# Replacements in a nanobody against ribosomal protein eL18

A leucine near the C terminus of eL18 offered a binder both a hydrophobic side chain and the exposed backbone of a β-strand. This target is a large ribosomal subunit protein from an unclassified Candidatus Micrarchaeota archaeon. Every structure and binding outcome below was computed, and nothing was measured.

Target sequence: MVKKGPENIQTRKLAANLEATGRKNKSGLWERVASILNKPSRSRCEVNLDRLDKITKEGDTAVVAGKILGNGALTHKLTIAYWKASASALEKIKASGSKAMTLAEMAEKNPKGSKTILVK

Starting nanobody: QVQLVESGGGSVQAGGSLRLSCAASGSTDIIRTMGWFRQAPGKEREGVAALLTFNGRTYYANSVKGRFTVSLDNAKNTVYLQMNSLKPEDTALYYCAASRTYYDEPLEPEDYDYWGQGTQVTVSA

Computed backbone of the complex, before any changes:
């Protein structure tokens, strides 16, 4: 029996945990992120740094229910949670002085999703 | 459950002003984004203006920037749309909407969970 790939299993576990966090804390953010993660992967956004920079301001907290790609740069400091990120994106995020974490890490620190913008 | 009731629509000549109001009631503590949308005859519903409740940041469609202002009175759970320098092309049914989520570009109707019945704005030449 061929077991499913680790990313599919991890994504299902992540979505289930975020949905539970959203229900427990009445967080529309985490419920919506969980909903996005439960859809086919083509429905998840892929966001380059230049778009992320354009739509955000210094000090924003943002959640990307998808993958961050490395084109462009950030010109201000953000706190960002992501599902996946390319190595080049993570290097550039760190170089900008921004904070990056996984969706699970942010949900643990901010279970209500307070003051957090969902990037689609 | 959230209920939204718009008021303030009416008829005005081009160049005039109107102020729309939208009173929210029910479980208003879950509201994160408030928006105004409009639908002219024969056109699709389009975003006009919106704001995020936690930081007051506002967003406007290009067609209304500089003429319209969205604002929120948290104490009354009421969002306003001040419409100045009105044009005939602003004629539409205007809807108030609310979302349980903060969005980076909050002018897409599909991102909103609750809708009012709408109030008519008519601008004559």

Numbering runs sequentially along each chain, with no antibody scheme. The leucine was target Leu118, flanked by Ile117 and Val119, with lysines and arginines around the site. The nanobody reached it through CDR2 and CDR3. All replacements were in the nanobody, and the contact partners named are the target's. Each variant was compared with the baseline, the best design up to that point.

## Phenylalanine 54 to leucine

Phe54, in CDR2, had packed against target Lys115 and Ile117. With leucine there, the variant ranked far lower. Leu54 only grazed Ile117, and the nanobody's Leu52 lost its own contact with that residue. A broad ring probably covered this surface better than a branched chain.

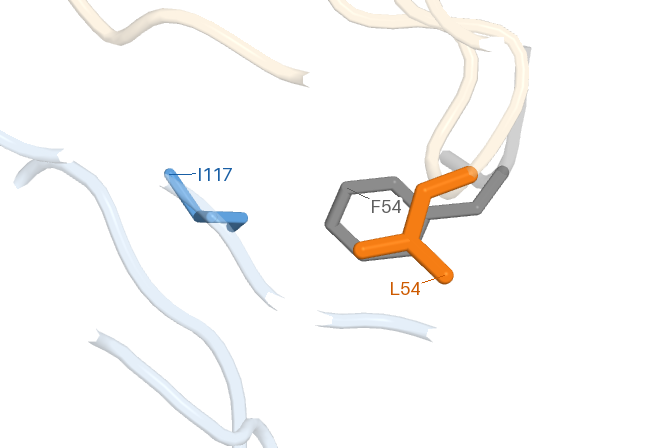
Phenylalanine 54 to leucine near target Ile117, with the old binder laid onto the new pose (old side chain gray, new orange, target blue). Dashes in these pictures mark polar contacts in a single prediction; a bond that most other predictions lack is treated as absent in the text.

## Threonine 101 to histidine, aspartate 111 to glutamate

In CDR3, Thr101 had rested on target Leu118, while Asp111 formed salt bridges with Arg32 and Lys120. This variant was a much poorer predicted binder. It had no reliable pose, so the contacts offered no explanation.

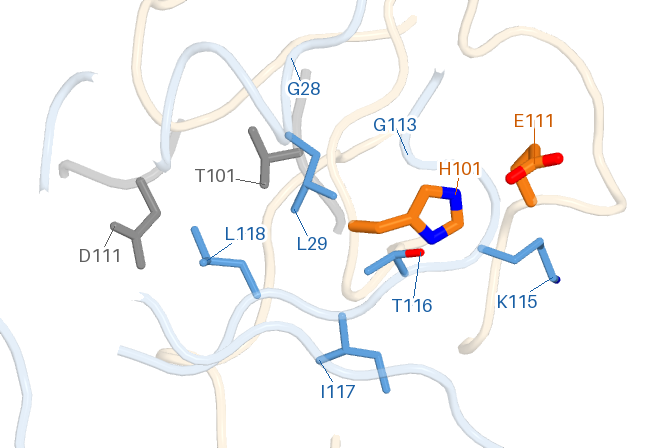
Threonine 101 to histidine and aspartate 111 to glutamate, with target residues including Gly28, Leu29 and Leu118.

## Threonine 101 to valine

This replacement swapped a hydroxyl for a methyl on the side chain touching target Leu118. The variant scored far above the baseline and took its place. Val101 packed against Gly28 as well as Leu118. Valine has nearly threonine's shape, so the gain likely came from removing a polar group from a hydrophobic spot.

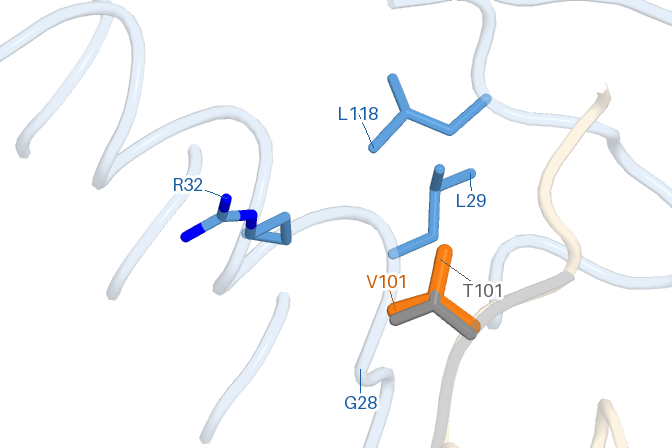
Threonine 101 to valine beside target Gly28, Leu29, Arg32 and Leu118.

## Phenylalanine 54 to tryptophan, arginine 100 to leucine, tyrosine 103 to glutamine, aspartate 111 to tyrosine

Phe54 had covered target Lys115 and Ile117, and Tyr103 had covered Leu118 and Lys120. Arg100 had paired with Glu31, and Asp111 with Lys120. The combination ranked much lower. Gln103 hydrogen-bonded to Lys120, but both salt bridges vanished, as did the packing of positions 52 and 54 on Ile117 and of 103 on Leu118. These losses may have added up.

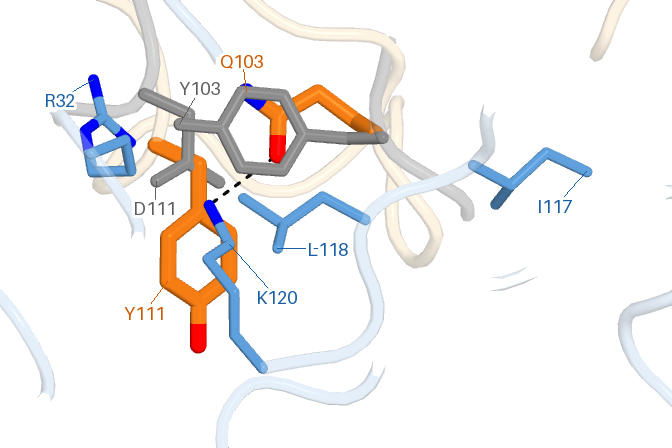
Tyrosine 103 to glutamine and aspartate 111 to tyrosine near target Arg32, Leu118 and Lys120.

## Arginine 57 to isoleucine, arginine 100 to serine, tyrosine 103 to isoleucine, aspartate 111 to tyrosine

Arg57, Arg100 and Asp111 had formed salt bridges with target Asp60, Glu31 and Lys120 respectively, and Tyr103 had lain on Leu118 and Lys120. The variant scored far below the baseline. No dependable pose emerged, though removing three charge pairs together was a plausible cause.

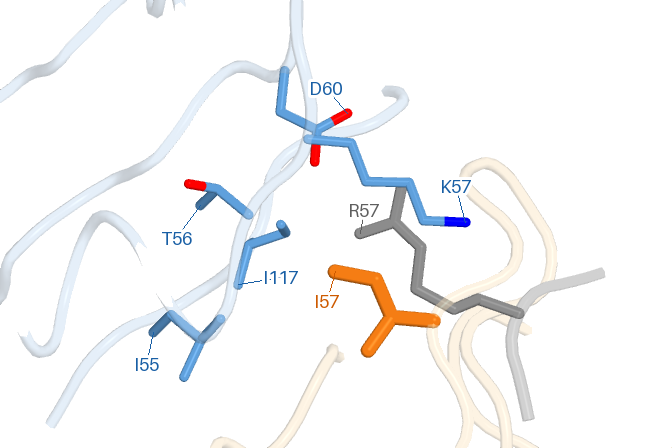
Arginine 57 to isoleucine near target Lys57 and Asp60.

## Glycine 56 to aspartate

Gly56, in CDR2, had made no steady contact with the target. Aspartate gave a poorer predicted binder. It made no steady contact either, leaving the drop unexplained, although the loop may have needed glycine's flexibility.

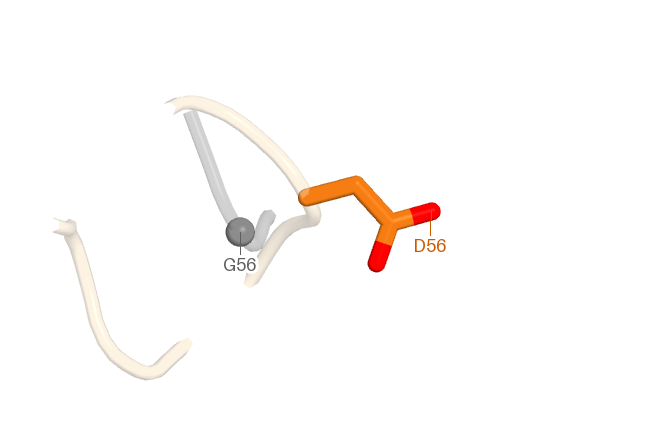
Glycine 56 to aspartate, with no target residue close enough to draw.

## Leucine 52 to tryptophan, tyrosine 102 to arginine

Leu52 had touched target Ile117. Tyr102 had lain along Lys115, Thr116 and Ile117, with a backbone hydrogen bond to Leu118. This variant ranked lower. Trp52 still reached Ile117, but the nanobody's Phe54 no longer did, and Arg102 kept only the backbone bond. Crowding by tryptophan or loss of the tyrosine ring could have been responsible.

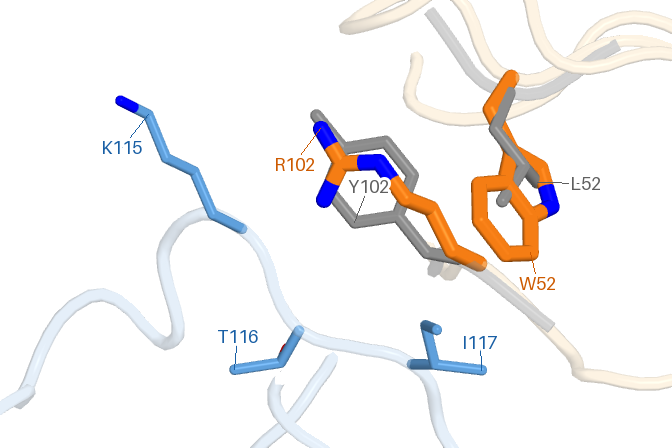
Tyrosine 102 to arginine and leucine 52 to tryptophan beside target Lys115, Thr116 and Ile117.

## Tyrosine 103 to phenylalanine, aspartate 104 to leucine

Tyr103 had packed on target Leu118 and Lys120. Asp104 had paired with Arg51, touched Ile55 and Val119, and bonded to Leu118 backbone to backbone. The result was a better predicted binder and the new baseline.

Phe103 added contact with Arg32, while Leu104 traded the salt bridge for packing on Ile55 and Ile117 and kept the backbone bond. The nanobody's Val101, Glu105 and Asp111 also gained contacts. CDR3 seemed to settle more closely, though neither replacement could be credited alone.

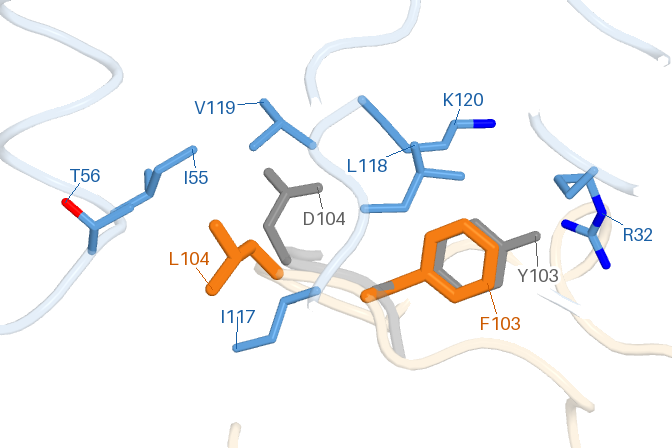
Aspartate 104 to leucine and tyrosine 103 to phenylalanine among target Arg32, Ile55, Ile117, Leu118 and Lys120.

## Glutamate 108 to tryptophan

Glu108, in CDR3, had no lasting target contact. The variant ranked about level with the baseline and was not kept. Trp108 also stayed clear of the target, which probably explained the tolerance.

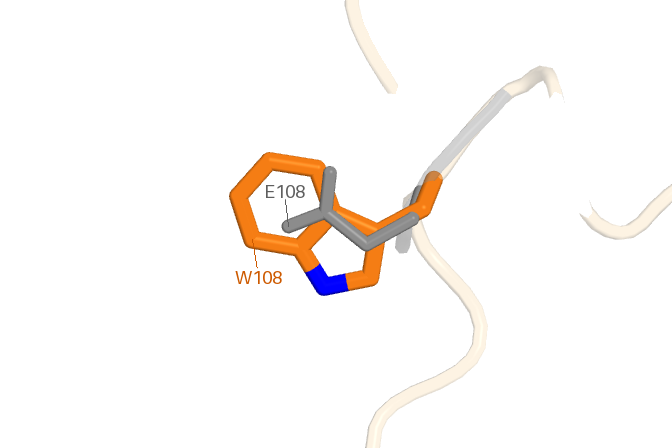
Glutamate 108 to tryptophan, with no target residue within drawing range.

## Arginine 100 to glutamine, phenylalanine 103 to valine

Arg100 had touched target Gly28 and paired with Glu31, while Phe103 spanned Arg32, Leu118 and Lys120. The variant scored about the same, so the baseline stayed. Gln100 only brushed Gly28 and Val103 touched just Lys120, but the nanobody's Glu105 gained a backbone hydrogen bond to Lys120. Apparently neither the Glu31 bridge nor the ring at 103 was indispensable.

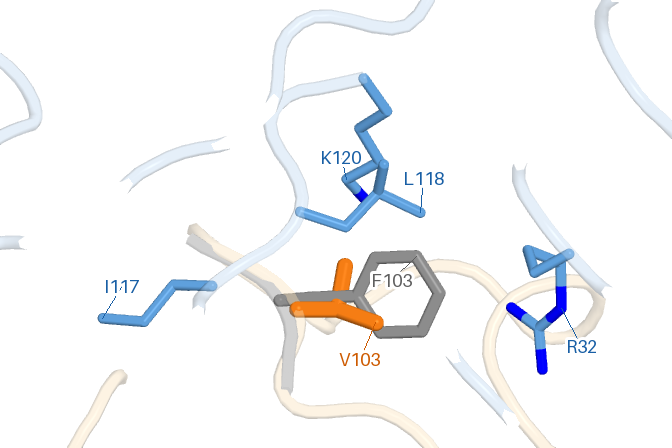
Phenylalanine 103 to valine near target Arg32, Leu118 and Lys120.

## Leucine 52 to methionine, phenylalanine 54 to tyrosine

Both old residues had packed on target Ile117, and Phe54 also on Lys115. This was an equally good predicted binder, roughly, and was not adopted. Met52 held Ile117 and Tyr54 held Lys115, although Leu104 lost its backbone bond to target Leu118. Keeping a flexible hydrophobic chain beside a ring may have sufficed.

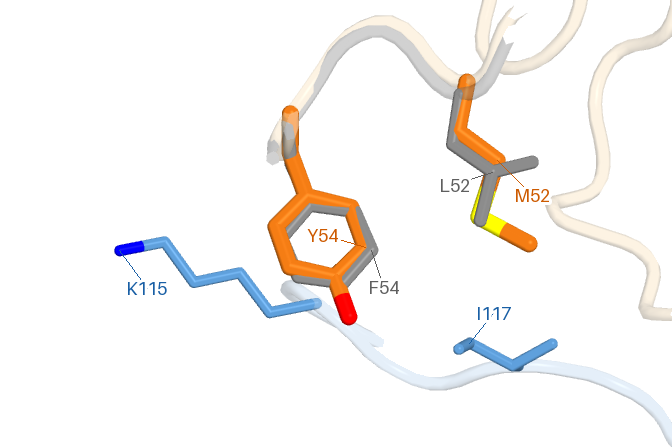
Phenylalanine 54 to tyrosine and leucine 52 to methionine against target Lys115 and Ile117.

## Phenylalanine 54 to tyrosine, arginine 57 to valine, leucine 104 to isoleucine, aspartate 111 to proline

Phe54 and Leu104 had both contacted target Ile117, Arg57 had paired with Asp60, and Asp111 had bonded to Arg32 and Lys120. Together the replacements ranked far lower. The pose was too uncertain to interpret. Tyr54 had just been tolerated, so the other three were likelier causes.

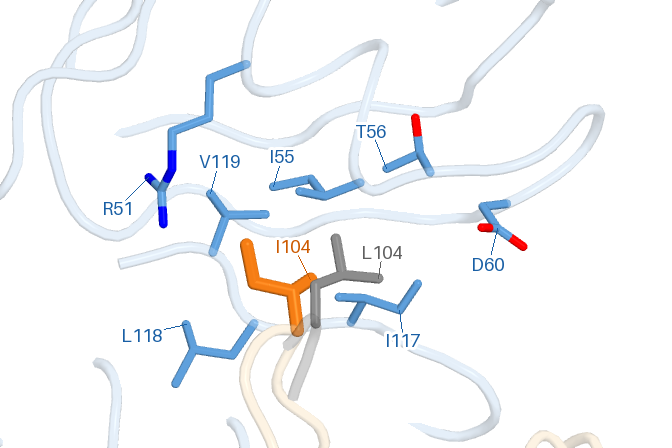
Leucine 104 to isoleucine near target Ile55, Ile117, Leu118 and Val119.

## Aspartate 111 to glutamate

Asp111 had made a salt bridge with target Lys120 and a backbone hydrogen bond with Arg32. The ranking hardly moved, and aspartate stayed. Glu111 kept only packing on Lys120, so those bonds seemed expendable with the charge retained. This also pointed to histidine as the trouble in the earlier His101 and Glu111 variant, albeit on a different baseline.

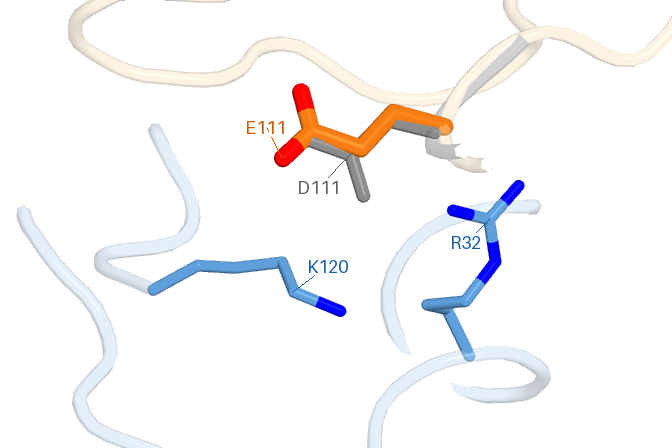
Aspartate 111 to glutamate beside target Arg32 and Lys120.

## Arginine 57 to tyrosine, arginine 100 to tyrosine

The nanobody's Arg57 had paired with target Asp60 despite lying near the like-charged Lys57, and Arg100 had paired with Glu31. The variant fell far below the baseline. Tyr57 hydrogen-bonded to Asp60 and Tyr100 touched Gly28, but both salt bridges were gone. Since Gln100 had been tolerated, losing the Asp60 pair or adding bulky rings seemed the likelier cost.

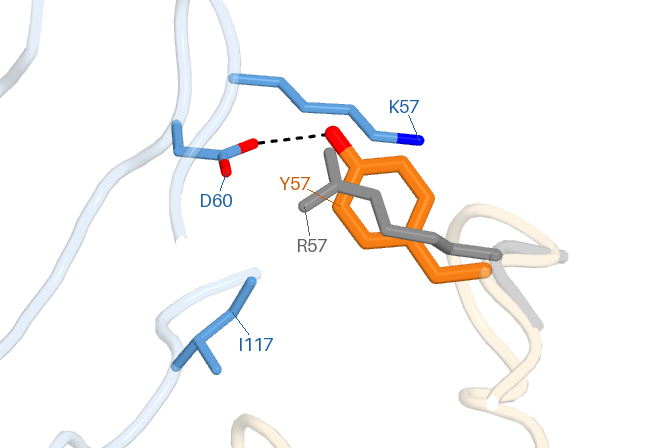
Arginine 57 to tyrosine near target Lys57, Asp60 and Ile117.

## Valine 101 to leucine

Val101 had nestled among target Gly28, Leu29, Arg32 and Leu118. One extra carbon produced a much poorer predicted binder. Leu101 lost Leu118, as did the nanobody's Phe103, and the backbone bond from Leu104 disappeared. The longer side chain probably pushed CDR3 off the strand.

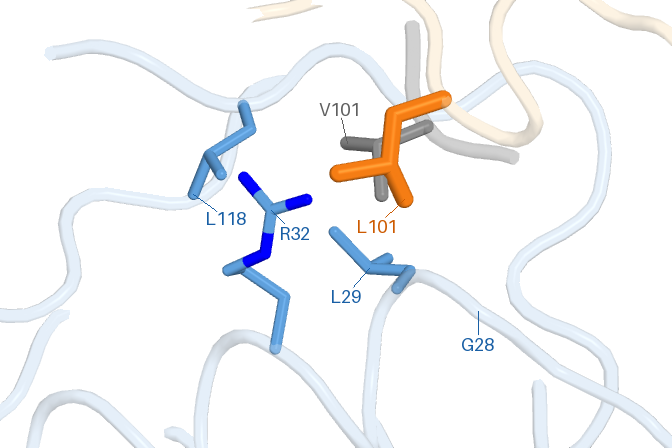
Valine 101 to leucine among target Gly28, Leu29, Arg32 and Leu118.

## Arginine 100 to glutamate, tyrosine 102 to threonine

Arg100 had bridged to target Glu31, and Tyr102 had covered Lys115, Thr116 and Ile117. This pair of replacements ranked much lower. Glu100 lost the bridge, and Thr102 kept only Ile117 and the backbone bond to Leu118. An acid near Glu31 and a smaller contact surface could both have hurt.

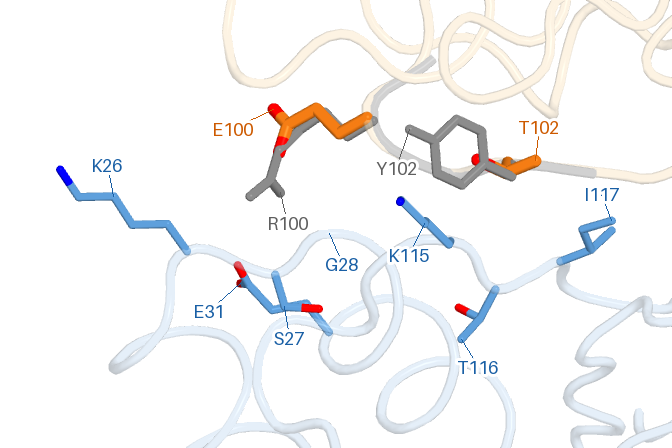
Tyrosine 102 to threonine and arginine 100 to glutamate, with target Gly28, Glu31, Lys115, Thr116 and Ile117.

## Arginine 32 to lysine, leucine 104 to glutamate, glutamate 108 to tryptophan, aspartate 113 to isoleucine

The nanobody's own Arg32, in CDR1, had no steady target contact, nor had Glu108. Leu104 had packed on target Ile55 and Ile117, and Asp113 in CDR3 had paired with target Arg32. The variant scored above the baseline, and all four replacements were carried forward.

Glu104 added Thr56 and Val119 and kept the backbone bond to Leu118, despite nearing the like-charged Asp60. Ile113 only skimmed target Arg32, which now paired with the nanobody's Asp111. Lys32 and Trp108 stayed off the target. Wider packing at 104 may have helped, but it was never tested alone.

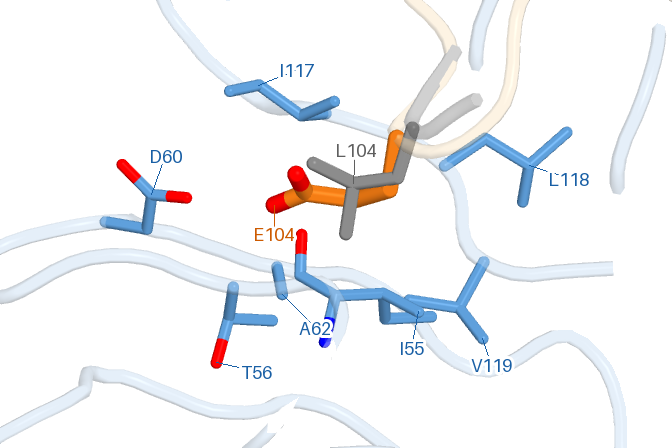
Leucine 104 to glutamate among target Ile55, Thr56, Asp60, Ile117 and Val119.

## Arginine 57 to glutamate, arginine 100 to serine, valine 101 to isoleucine, phenylalanine 103 to tyrosine

The arginines had paired with target Asp60 and Glu31, while Val101 and Phe103 shared Leu118. The variant was a far poorer predicted binder, with no trustworthy pose. An acid facing Asp60 and extra bulk at 101 were possible causes that could not be separated.

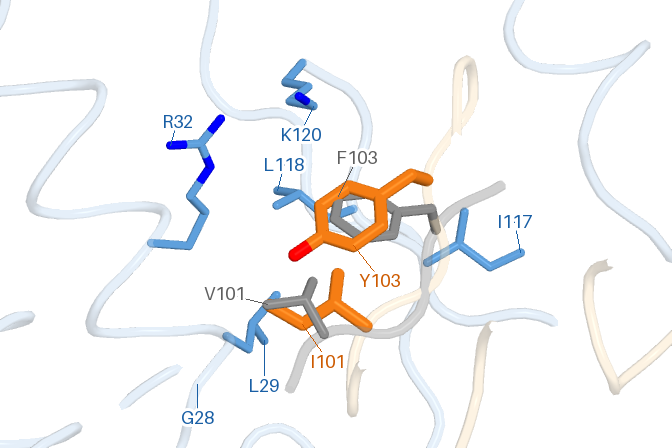
Valine 101 to isoleucine and phenylalanine 103 to tyrosine near target Gly28, Leu29, Arg32 and Leu118.

## The best design and what the predictions favored

Final nanobody: QVQLVESGGGSVQAGGSLRLSCAASGSTDIIKTMGWFRQAPGKEREGVAALLTFNGRTYYANSVKGRFTVSLDNAKNTVYLQMNSLKPEDTALYYCAASRVYFEEPLWPEDYIYWGQGTQVTVSA

This design carried Lys32, Val101, Phe103, Glu104, Trp108 and Ile113. It ranked far higher than the start, with a confidently predicted interface.

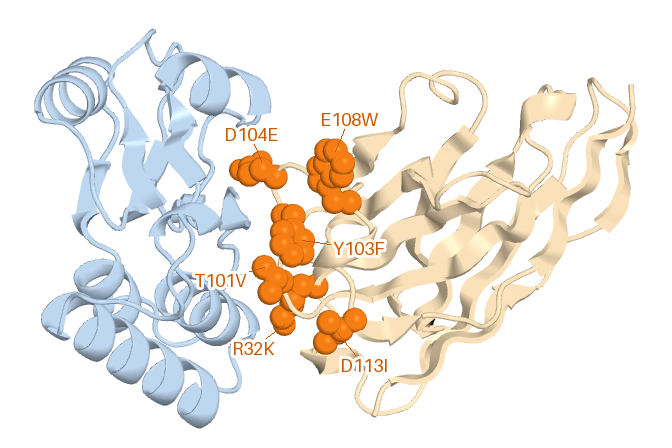
The final complex, with the target pale blue, the binder pale orange and side chains that differ from the start as orange spheres.

The predictions favored a CDR3 lying along target Ile117 to Val119, with backbone bonds from positions 102 and 104 to Leu118. Position 101 gave the clearest lesson: valine, small and nonpolar, suited the space between Gly28 and Leu118, whereas threonine and leucine did much worse. Tyrosine was favored at 102, although alternatives were only tried in combination. Position 103 accepted phenylalanine or valine, and 104 accepted leucine or glutamate, both long enough to reach Ile55 and Ile117.

In CDR2, the predictions favored a hydrophobic chain at 52, a phenylalanine-sized ring at 54 and glycine at 56. Around the rim, they favored Arg57 facing target Asp60 and an acid at 111 facing Lys120; every variant lacking either ranked far lower, though always with other replacements present. Glu105 paired with target Arg51 but was never varied. The choices to avoid were extra bulk at 101, leucine at 54, aspartate at 56 and the removal of several salt bridges at once.